The target is a phage gp6-like head-tail connector protein from Gammaproteobacteria. Its site is a mostly helical surface with adjoining loops, where hydrophobic side chains lie among polar and charged ones.

Target sequence: MSDYITLDLAKSHLRVLHARDDSYIELLIKAALKAVRNYIDRDFAEVQLKWGVPSDVLPEDLIFAALLIIGDMYQNRAAQTDAALFINIACERLMGPYVKKGVK

The binder is a nanobody (VHH) of 117 residues, starting from: QLQLVESGGGLVQAGGSMRLSCAASGSVTHYASGWHRQAPGKQRELVAAILDEDTHNDDSVKGRFTISRDNTKNTVYLQMNSLKVEDTAVYYCARIVISRRWYELYWGQGTQVTVSS

Predicted structure:
Amino acid sequence: MSDYITLDLAKSHLRVLHARDDSYIELLIKAALKAVRNYIDRDFAEVQLKWGVPSDVLPEDLIFAALLIIGDMYQNRAAQTDAALFINIACERLMGPYVKKGVK
Amino acid sequence: QLQLVESGGGLVQAGGSMRLSCAASGSVTHYASGWHRQAPGKQRELVAAILDEDTHNDDSVKGRFTISRDNTKNTVYLQMNSLKVEDTAVYYCARIVISRRWYELYWGQGTQVTVSS
Repeated sequence: MSDYITLDLAKSHLRVLHARDDSYIELLIKAALKAVRNYIDRDFAEVQLKWGVPSDVLPEDLIFAALLIIGDMYQNRAAQTDAALFINIACERLMGPYVKKGVK
Repeated sequence: QLQLVESGGGLVQAGGSMRLSCAASGSVTHYASGWHRQAPGKQRELVAAILDEDTHNDDSVKGRFTISRDNTKNTVYLQMNSLKVEDTAVYYCARIVISRRWYELYWGQGTQVTVSS
């Protein structure tokens, strides 16, 4: 999978300055991008072609949705709450324009 | 609804080994799986996580614990070796599953692991 979200970008979003969680954050980046891909039900290549972005880029809406998912997953690592995590309204609004017709 | 059931916990002497299992009911797609633990009076903490072949272990268990999965059995495992008294906790499995409109975090009900000296 292409490096649409670098470790440095994810760490900046999380405000993490140490390297102790680098391998975990890299795993979370992959998980979040898979979640975005599955939600929209399109290959990222199709998104790039249809929305006219370079092949190593995704629309910023999808990048930000993935970053929100990373943040939710990373916060839950600290086990501060036992509430179920849901993709929130913000992620839905960010990803909605890219969802393949008829998936829902 | 996805239900996660942990098993394999119990009492073990320090230095021993134990394998925890986390089976999911029904056929589901999952994107990340993990094990968390909560010792008395402490916050729940991530112990290990797996996505595809990529894994992560918390520093406190690095080299001693191994997370793995068997997709044919829809089960995730935590192999715990060289157990220490400080590993005593309730262990919870977790999965992040993306449905059509959102992701959901599912928790098991927990299994007690007690390491005696």

Residues are numbered sequentially along each chain, not by an antibody scheme. All structures and outcomes here are computed predictions, and none is a laboratory measurement.

Round 1 tries Ser99Ala + Tyr103His; predicted binding to the target drops. Both mutations lie in CDR3, one removing a hydroxyl and the other shrinking an aromatic ring. Neither the start nor the variant can be placed reliably on the target, so contacts cannot explain the drop. The start stays the best design so far.

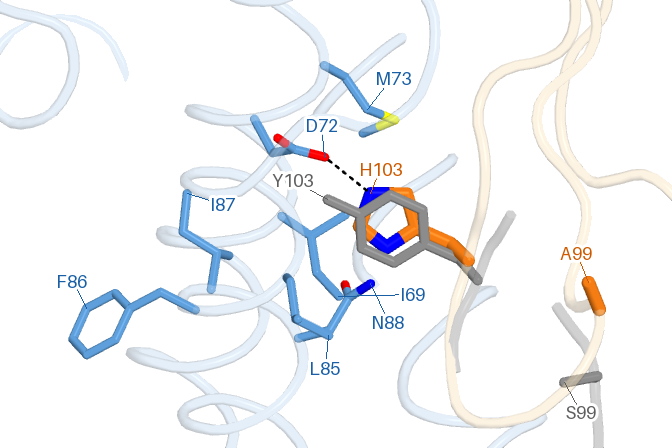
Ser99Ala + Tyr103His, with old side chains in gray, new ones in orange, and target residues including Ile69, Asp72 and Met73 in blue. In every panel, a dashed line is a polar contact in that particular model; a bond that most other predictions lack is treated as absent in the text.

In round 2, the binder carrying Leu51Ile + Leu105Arg is computed to bind less well than the start. CDR2 exchanges a leucine for its beta-branched isomer, and CDR3 gains a positive charge. The binding geometry remains uncertain, and the pair is dropped.

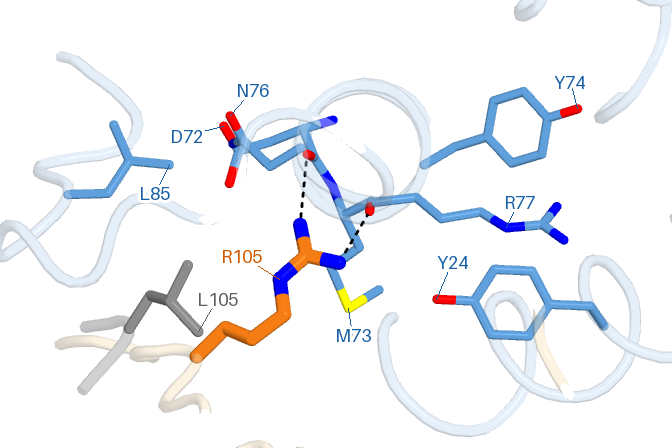
Leu105Arg with target residues including Asp72, Met73, Asn76 and Arg77.

Tyr31Phe + Arg100Lys + Arg101Ser, applied in round 3, yields a looser predicted binder. CDR1 loses a hydroxyl, while CDR3 gives up its adjacent guanidinium groups and some positive charge. There is no dependable complex to interpret, and none of the mutations is kept.

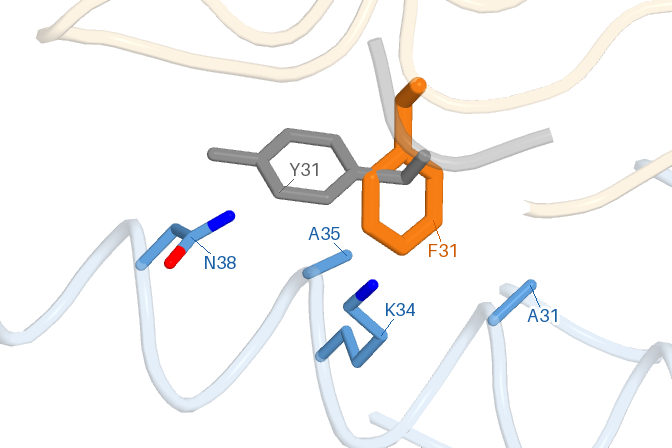
Tyr31Phe with target Ala31, Lys34, Ala35 and Asn38.

As a variant of the start, round 4's Arg101Asn + Trp102Lys + Tyr103Asp is a weaker binder in the prediction. Charged side chains replace large aromatics in CDR3, which may remove surface suited to burial, but no trustworthy structure supports that guess. The start stands.

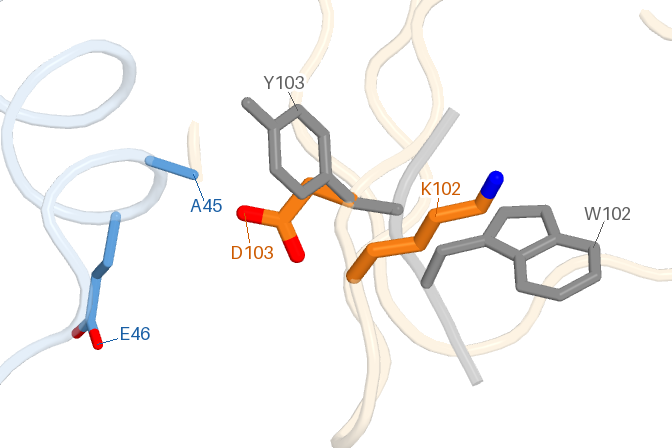
Trp102Lys + Tyr103Asp with target Ala45 and Glu46, the old binder superimposed on the new pose.

In round 5, Ile98Leu + Leu105Asp seems to diminish predicted affinity. One CDR3 side chain changes its branching, and another turns from hydrophobic to acidic. The binder's placement is still unresolved, leaving the cause open, and both are discarded.

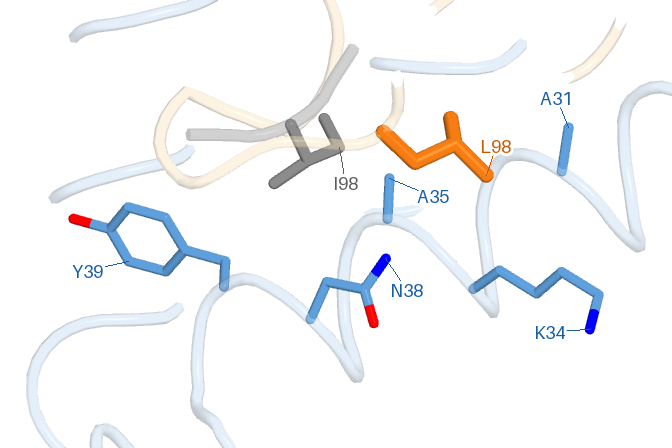
Ile98Leu with target Ala31, Lys34, Ala35, Asn38 and Tyr39.

Round 6 tries His56Tyr + Arg100Gly + Arg101Ser; modelled binding drops. CDR2 gains a larger ring, and CDR3 becomes less positive and probably more flexible. No reliable contacts are available to account for the result, and the start is retained.

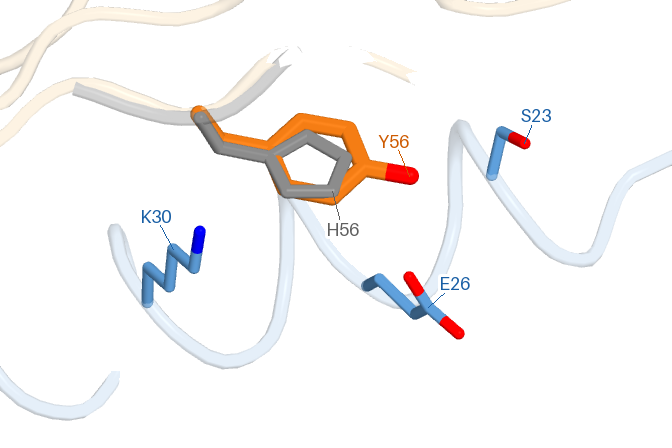
His56Tyr with target Ser23, Glu26 and Lys30, the old binder overlaid on the new pose.

Computationally, the round 7 binder carrying Leu51Met + Asp58Arg + Tyr103Trp binds less well than the start. A more flexible side chain and a charge reversal in CDR2, together with a bulkier ring in CDR3, still give no well-defined complex. They are set aside.

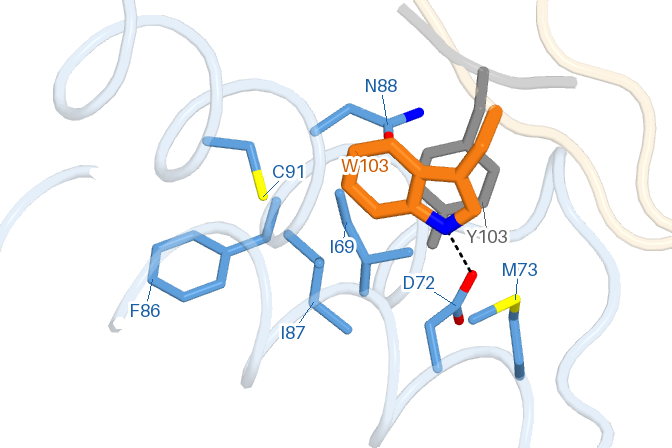
Tyr103Trp with target residues including Ile69, Asp72, Met73 and Phe86.

Ala32Ile + Leu105Arg, applied in round 8, yields a far tighter predicted binder, and the complex is now well defined. In CDR1, Ile32 rests against target Ala31, whose small side chain leaves room for a larger hydrophobic partner. In CDR3, Arg105 donates a hydrogen bond to the backbone of target Asn76. Leu105Arg was also part of the unfavorable pair in round 2, which suggests that Ile32 matters, alone or with the arginine, though neither is tested singly. This becomes the best design so far.

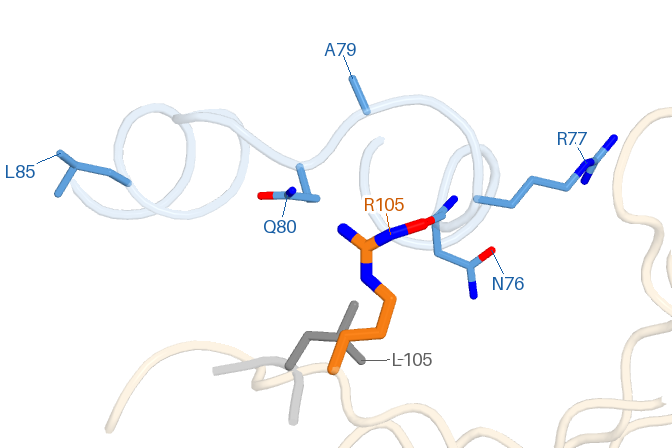
Leu105Arg with target Asn76, Arg77, Ala79, Gln80 and Leu85.

As a variant of that design, round 9's Leu51Tyr + Thr55Tyr is predicted to be about equally effective. In CDR2, Tyr51 covers target Leu27, Lys30 and Ala31 as leucine did, and Tyr55, like threonine, only grazes target Ser23 and Leu27. Added packing elsewhere may offset losses such as the salt bridge from binder Asp52 to target Lys34. The larger rings appear tolerated but are not kept.

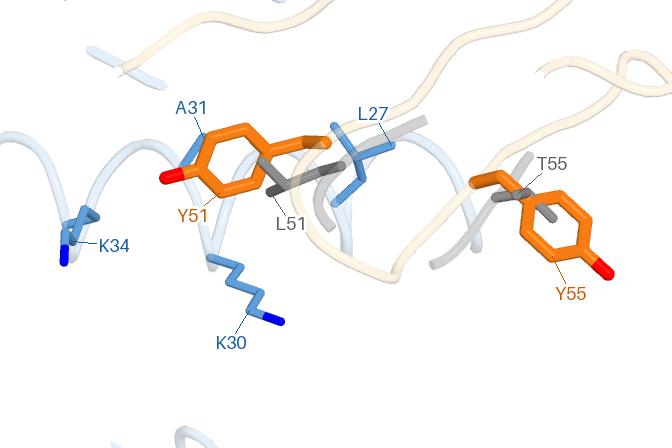
Leu51Tyr + Thr55Tyr with target Leu27, Lys30, Ala31 and Lys34.

In round 10, Asp54Ser + Trp102Gly seems to leave predicted affinity intact. Ser54 in CDR2 stays against target Leu27 and replaces the salt bridge to target Lys30 with a hydrogen bond. Gly102 in CDR3 gives up the tryptophan's packing against target Asn88, Cys91 and Met95. The contacts do not explain why losing so large a side chain costs so little. The round 8 design stays.

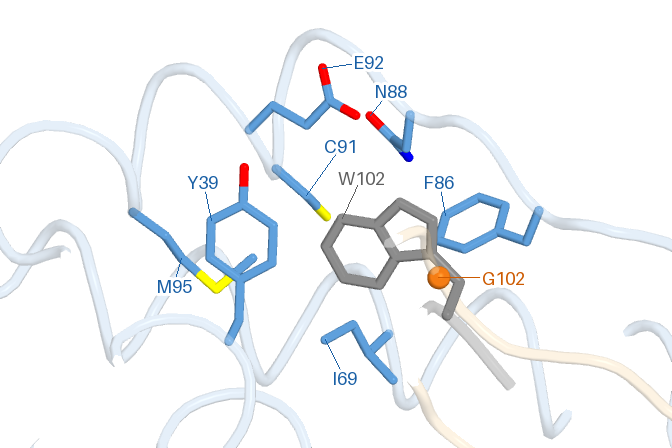
Trp102Gly with target residues including Tyr39, Asn88, Cys91 and Met95.

Round 11 tries His30Tyr + Tyr103Met; predicted binding rises. His30 in CDR1 had no consistent partner, whereas Tyr30 lies against target Lys34, whose long aliphatic stem suits an aromatic ring. Met103 loses the tyrosine's hydrogen bond to target Asp72 but nestles among target Ile69, Met73 and Leu85, and forms a main-chain hydrogen bond with that leucine. Binder Ile96 also reaches target Leu85, while binder Asp52 loses its salt bridge to target Lys34. The added hydrophobic contact plausibly outweighs the polar losses. Both mutations are carried forward.

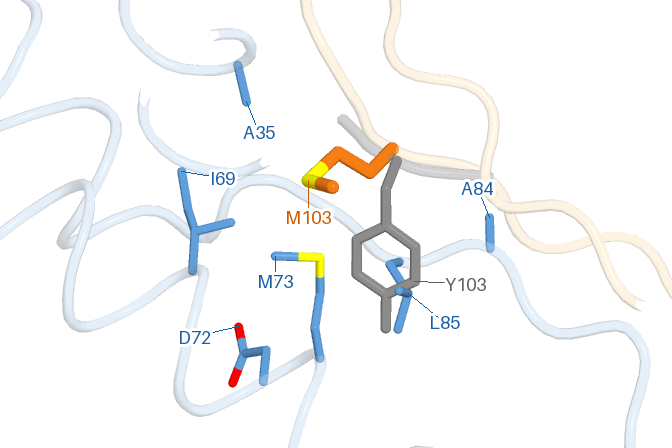
Tyr103Met with target residues including Ile69, Asp72, Met73 and Leu85.

In round 12, the binder carrying Asp54Phe + His56Tyr + Met103Tyr is computed to bind far less well than the best design so far, and it can no longer be placed reliably. Before the change, Asp54 paired with target Lys30, His56 hydrogen-bonded to target Ser23 and leaned on target Tyr24, and Met103 lay among hydrophobic residues. Tyr103 was compatible with a defined complex in round 8, so suspicion falls on the bulkier CDR2 residues. The variant is dropped.

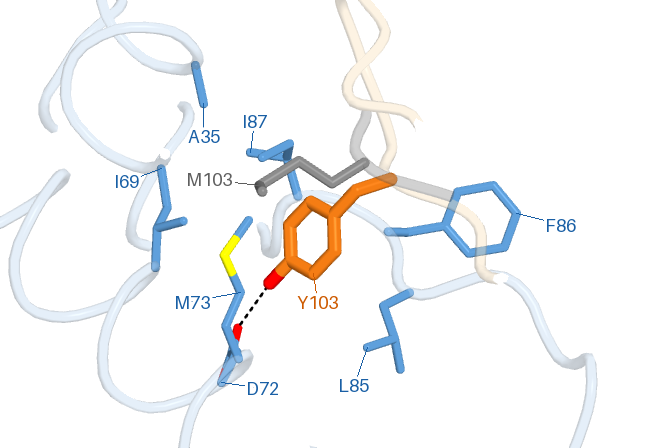
Met103Tyr with target residues including Ile69, Asp72, Met73 and Leu85.

Tyr30Pro + Arg105Gly, applied in round 13, yields a binder predicted to be about equivalent to the best design so far. Pro30 only brushes target Lys34 and Asn38, but binder Leu51 and Asp52 now engage that lysine. Gly105 trades the arginine's bond to target Asn76 for a main-chain hydrogen bond with target Ala84, and binder Met103 adds one with target Phe86. These replacements may balance the losses. The round 11 design is retained.

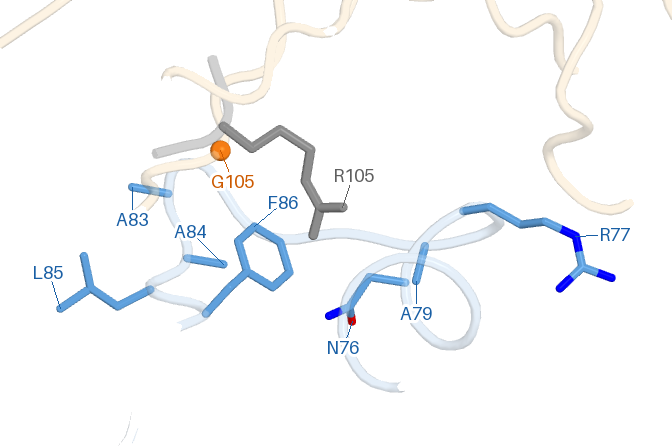
Arg105Gly with target residues including Asn76, Ala84, Leu85 and Phe86.

As a variant of the best design so far, round 14's Ile50Leu + Asp52Pro is a much weaker predicted binder, with no dependable placement. In CDR2, Ile50 had only marginal contact with target Leu27, while Asp52 formed a salt bridge with target Lys30. Proline removes that charge and restricts the backbone, so it may distort the loop, although the leucine could also contribute. Neither is kept.

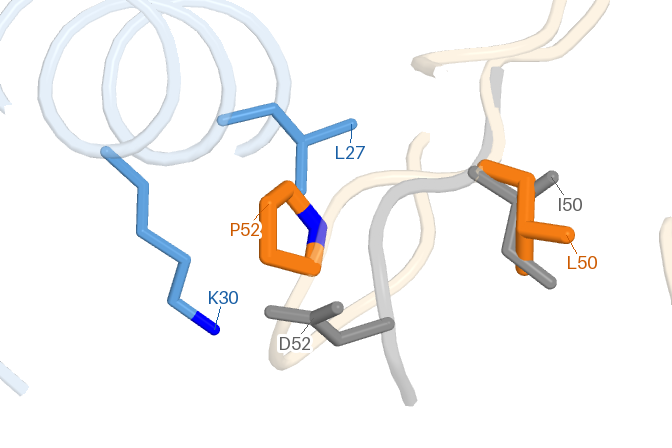
Ile50Leu + Asp52Pro with target Leu27 and Lys30, the variant superimposed on the earlier design's pose.

In round 15, Thr55Gln + Ile96Met + Ile98Gln seems to diminish predicted affinity sharply. Binder position 55 remains peripheral. In CDR3, Met96 keeps target Met73 but loses target Leu85. Ile98 covered target Ala31 and Ala35, whereas Gln98 retains only the latter and hydrogen-bonds to its backbone. Binder Met103 also leaves target Ile69 and Met73, and binder Tyr31 replaces Tyr30 at target Lys34. A polar amide probably suits the alanine surface poorly, and new hydrogen bonds do not appear to repay the lost packing. All three are discarded.

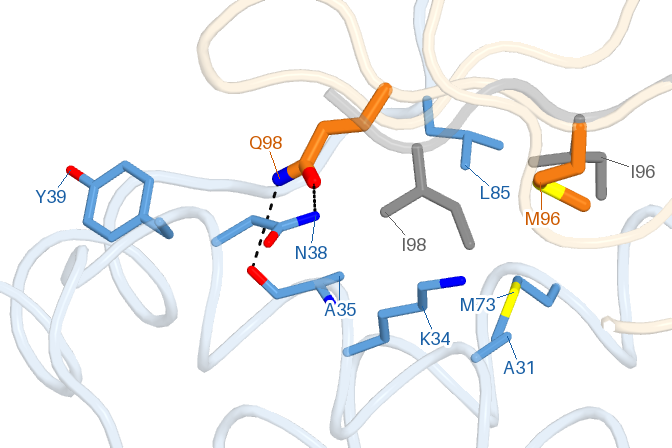
Ile96Met + Ile98Gln with target residues including Ala31, Ala35, Met73 and Leu85.

Round 16 tries Asp54Gly + Thr55Ile + Met103Tyr; modelled binding rises. Gly54 gives up the salt bridge to target Lys30, and Ile55 merely skims target Ser23 and Leu27. Tyr103 lacks the methionine's hold on target Leu85, but its ring lies against target Ile69 and Met73 while it hydrogen-bonds to target Asp72, a good match for a hydrophobic patch with an acidic edge.

The binder also shifts, so that its Ile32 settles against target Leu28 and Ala31 and its Ser99 backbone bonds to target Asn38. Framework residues His36 and Arg44 release target Arg77 and Gln80. The gain may come from this reseating as a whole, since Met103Tyr fared very differently with other partners in round 12. All three mutations enter the best design so far.

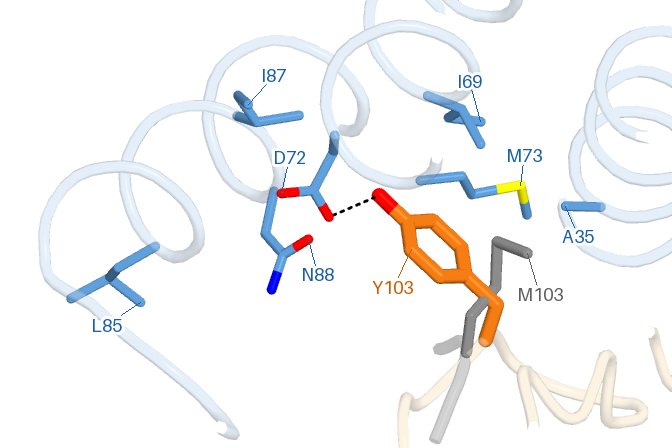
Met103Tyr with target residues including Ala35, Ile69, Asp72 and Met73.

Computationally, the round 17 binder carrying Gly54Leu + His56Lys + Ser99Tyr binds far less well than the best design so far. CDR2 actually gains contacts: Leu54 meets target Glu26 and Leu27, and Lys56 exchanges the hydrogen bond to target Ser23 for one to the target Arg20 backbone and a salt bridge with target Asp21. In CDR3, however, Tyr99 loses the backbone bond to target Asn38, and Trp102 loses its packing against target Tyr39 and Ile69 and its bond to target Asn88. Disturbed CDR3 seating may outweigh the CDR2 gains. The variant is dropped.

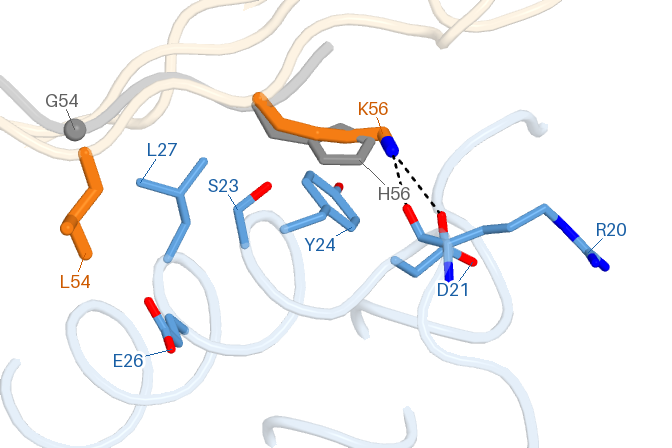
Gly54Leu + His56Lys with target Arg20, Asp21, Ser23, Tyr24, Glu26 and Leu27.

Tyr30Ala + Arg105Lys, applied in round 18, yields a much looser predicted binder. Ala30 no longer reaches target Lys34. Arg105 had been hydrogen-bonding to the backbone of target Asp72 and Met73, whereas Lys105 only grazes target Met73 and Gln75. Lysine preserves the charge but lacks the broad guanidinium group that can span neighboring carbonyls. Binder Ile32 and Ile98 also slip off target Ala31. Unlike in round 13, no substitute backbone bond appears at position 105, which may help explain the difference. The round 16 design stays.

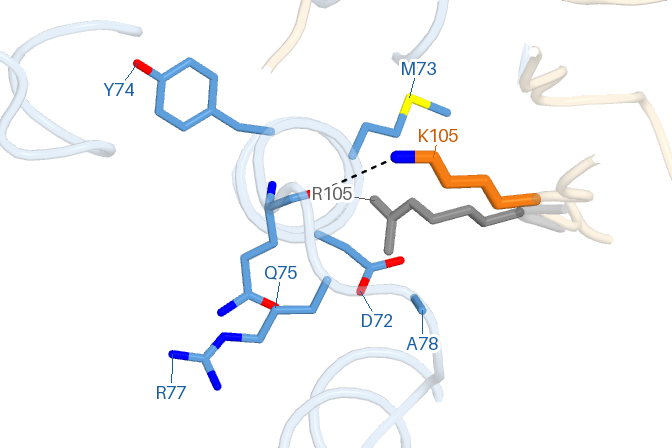
Arg105Lys with target residues including Asp72, Met73, Gln75 and Arg77.

As a variant of the best design so far, round 19's Tyr30Asp + Ile55Thr + Trp102Gly is a weaker predicted binder. Asp30 makes no lasting contact with target Lys34 despite the complementary charge, and Thr55 stays peripheral. Gly102 vacates the tryptophan's place among target Tyr39, Ile69, Asn88, Cys91 and Met95. The binder shifts, regaining some earlier contacts but losing hydrogen bonds from its Ser99 and Trp107. Trp102Gly was tolerated in round 10, so either the tryptophan matters more in the round 16 arrangement or the accompanying mutations carry the cost. None is kept.

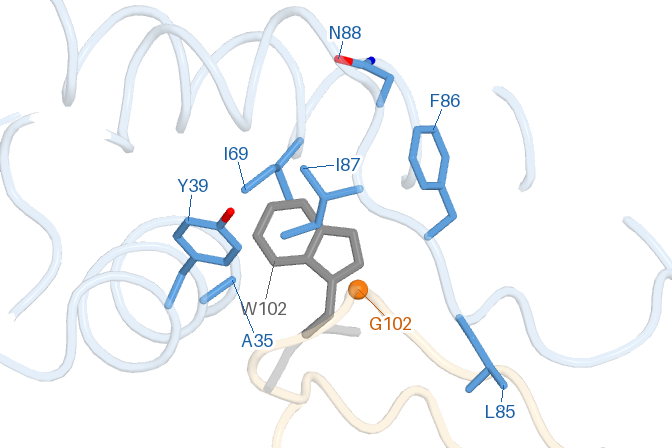
Trp102Gly with target residues including Tyr39, Ile69, Phe86 and Asn88.

The best design overall comes from round 16 and is predicted to bind far better than the start, with a confidently modelled interface. It carries His30Tyr + Ala32Ile + Asp54Gly + Thr55Ile + Leu105Arg, with position 103 back at its original tyrosine.

Final sequence: QLQLVESGGGLVQAGGSMRLSCAASGSVTYYISGWHRQAPGKQRELVAAILDEGIHNDDSVKGRFTISRDNTKNTVYLQMNSLKVEDTAVYYCARIVISRRWYERYWGQGTQVTVSS

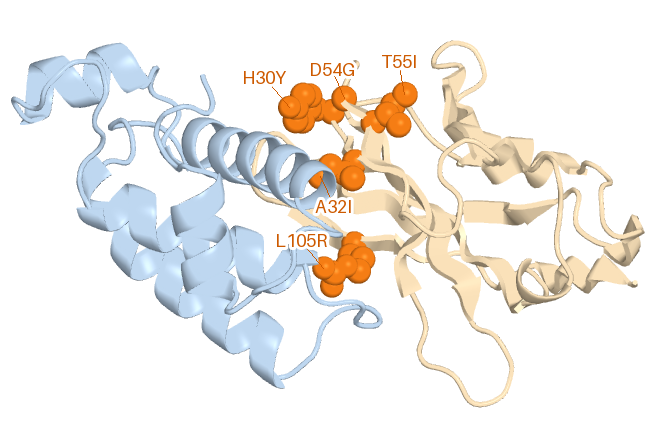
The whole final complex, with the target in pale blue, the binder in pale orange, and side chains that differ from the start as orange spheres.

The predictions favor a binder that covers this target's helices with hydrophobic side chains and secures the edges with hydrogen bonds. Aliphatic residues suit binder positions 32 and 98, over target Leu28, Ala31 and Ala35, and position 96, against target Met73. Tyrosine at binder position 30 suits target Lys34, and leucine or tyrosine at position 51 covers target Leu27 and Lys30. Binder Leu46, Ala49 and His56 gather around target Tyr24, with the histidine also bonding to target Ser23.

In CDR3, the favored arrangement has tyrosine at position 103, with methionine a context-dependent alternative, against target Ile69 and Met73. Binder Trp102 lies beside target Tyr39 and Met95, though it was dispensable in an earlier arrangement. The binder's Ser99 backbone bonds to target Asn38, while its Arg105 and framework Trp107 bond to the target's main chain.

The predictions disfavor variants with glutamine at binder position 98, proline at 52, lysine at 105, alanine or aspartate at 30, or bulky residues at 54 combined with replacement of His56. Each of these comes from a combined change, so the individual blame is inferred. Extra salt bridges around CDR2 do not appear to compensate for unsettling CDR3.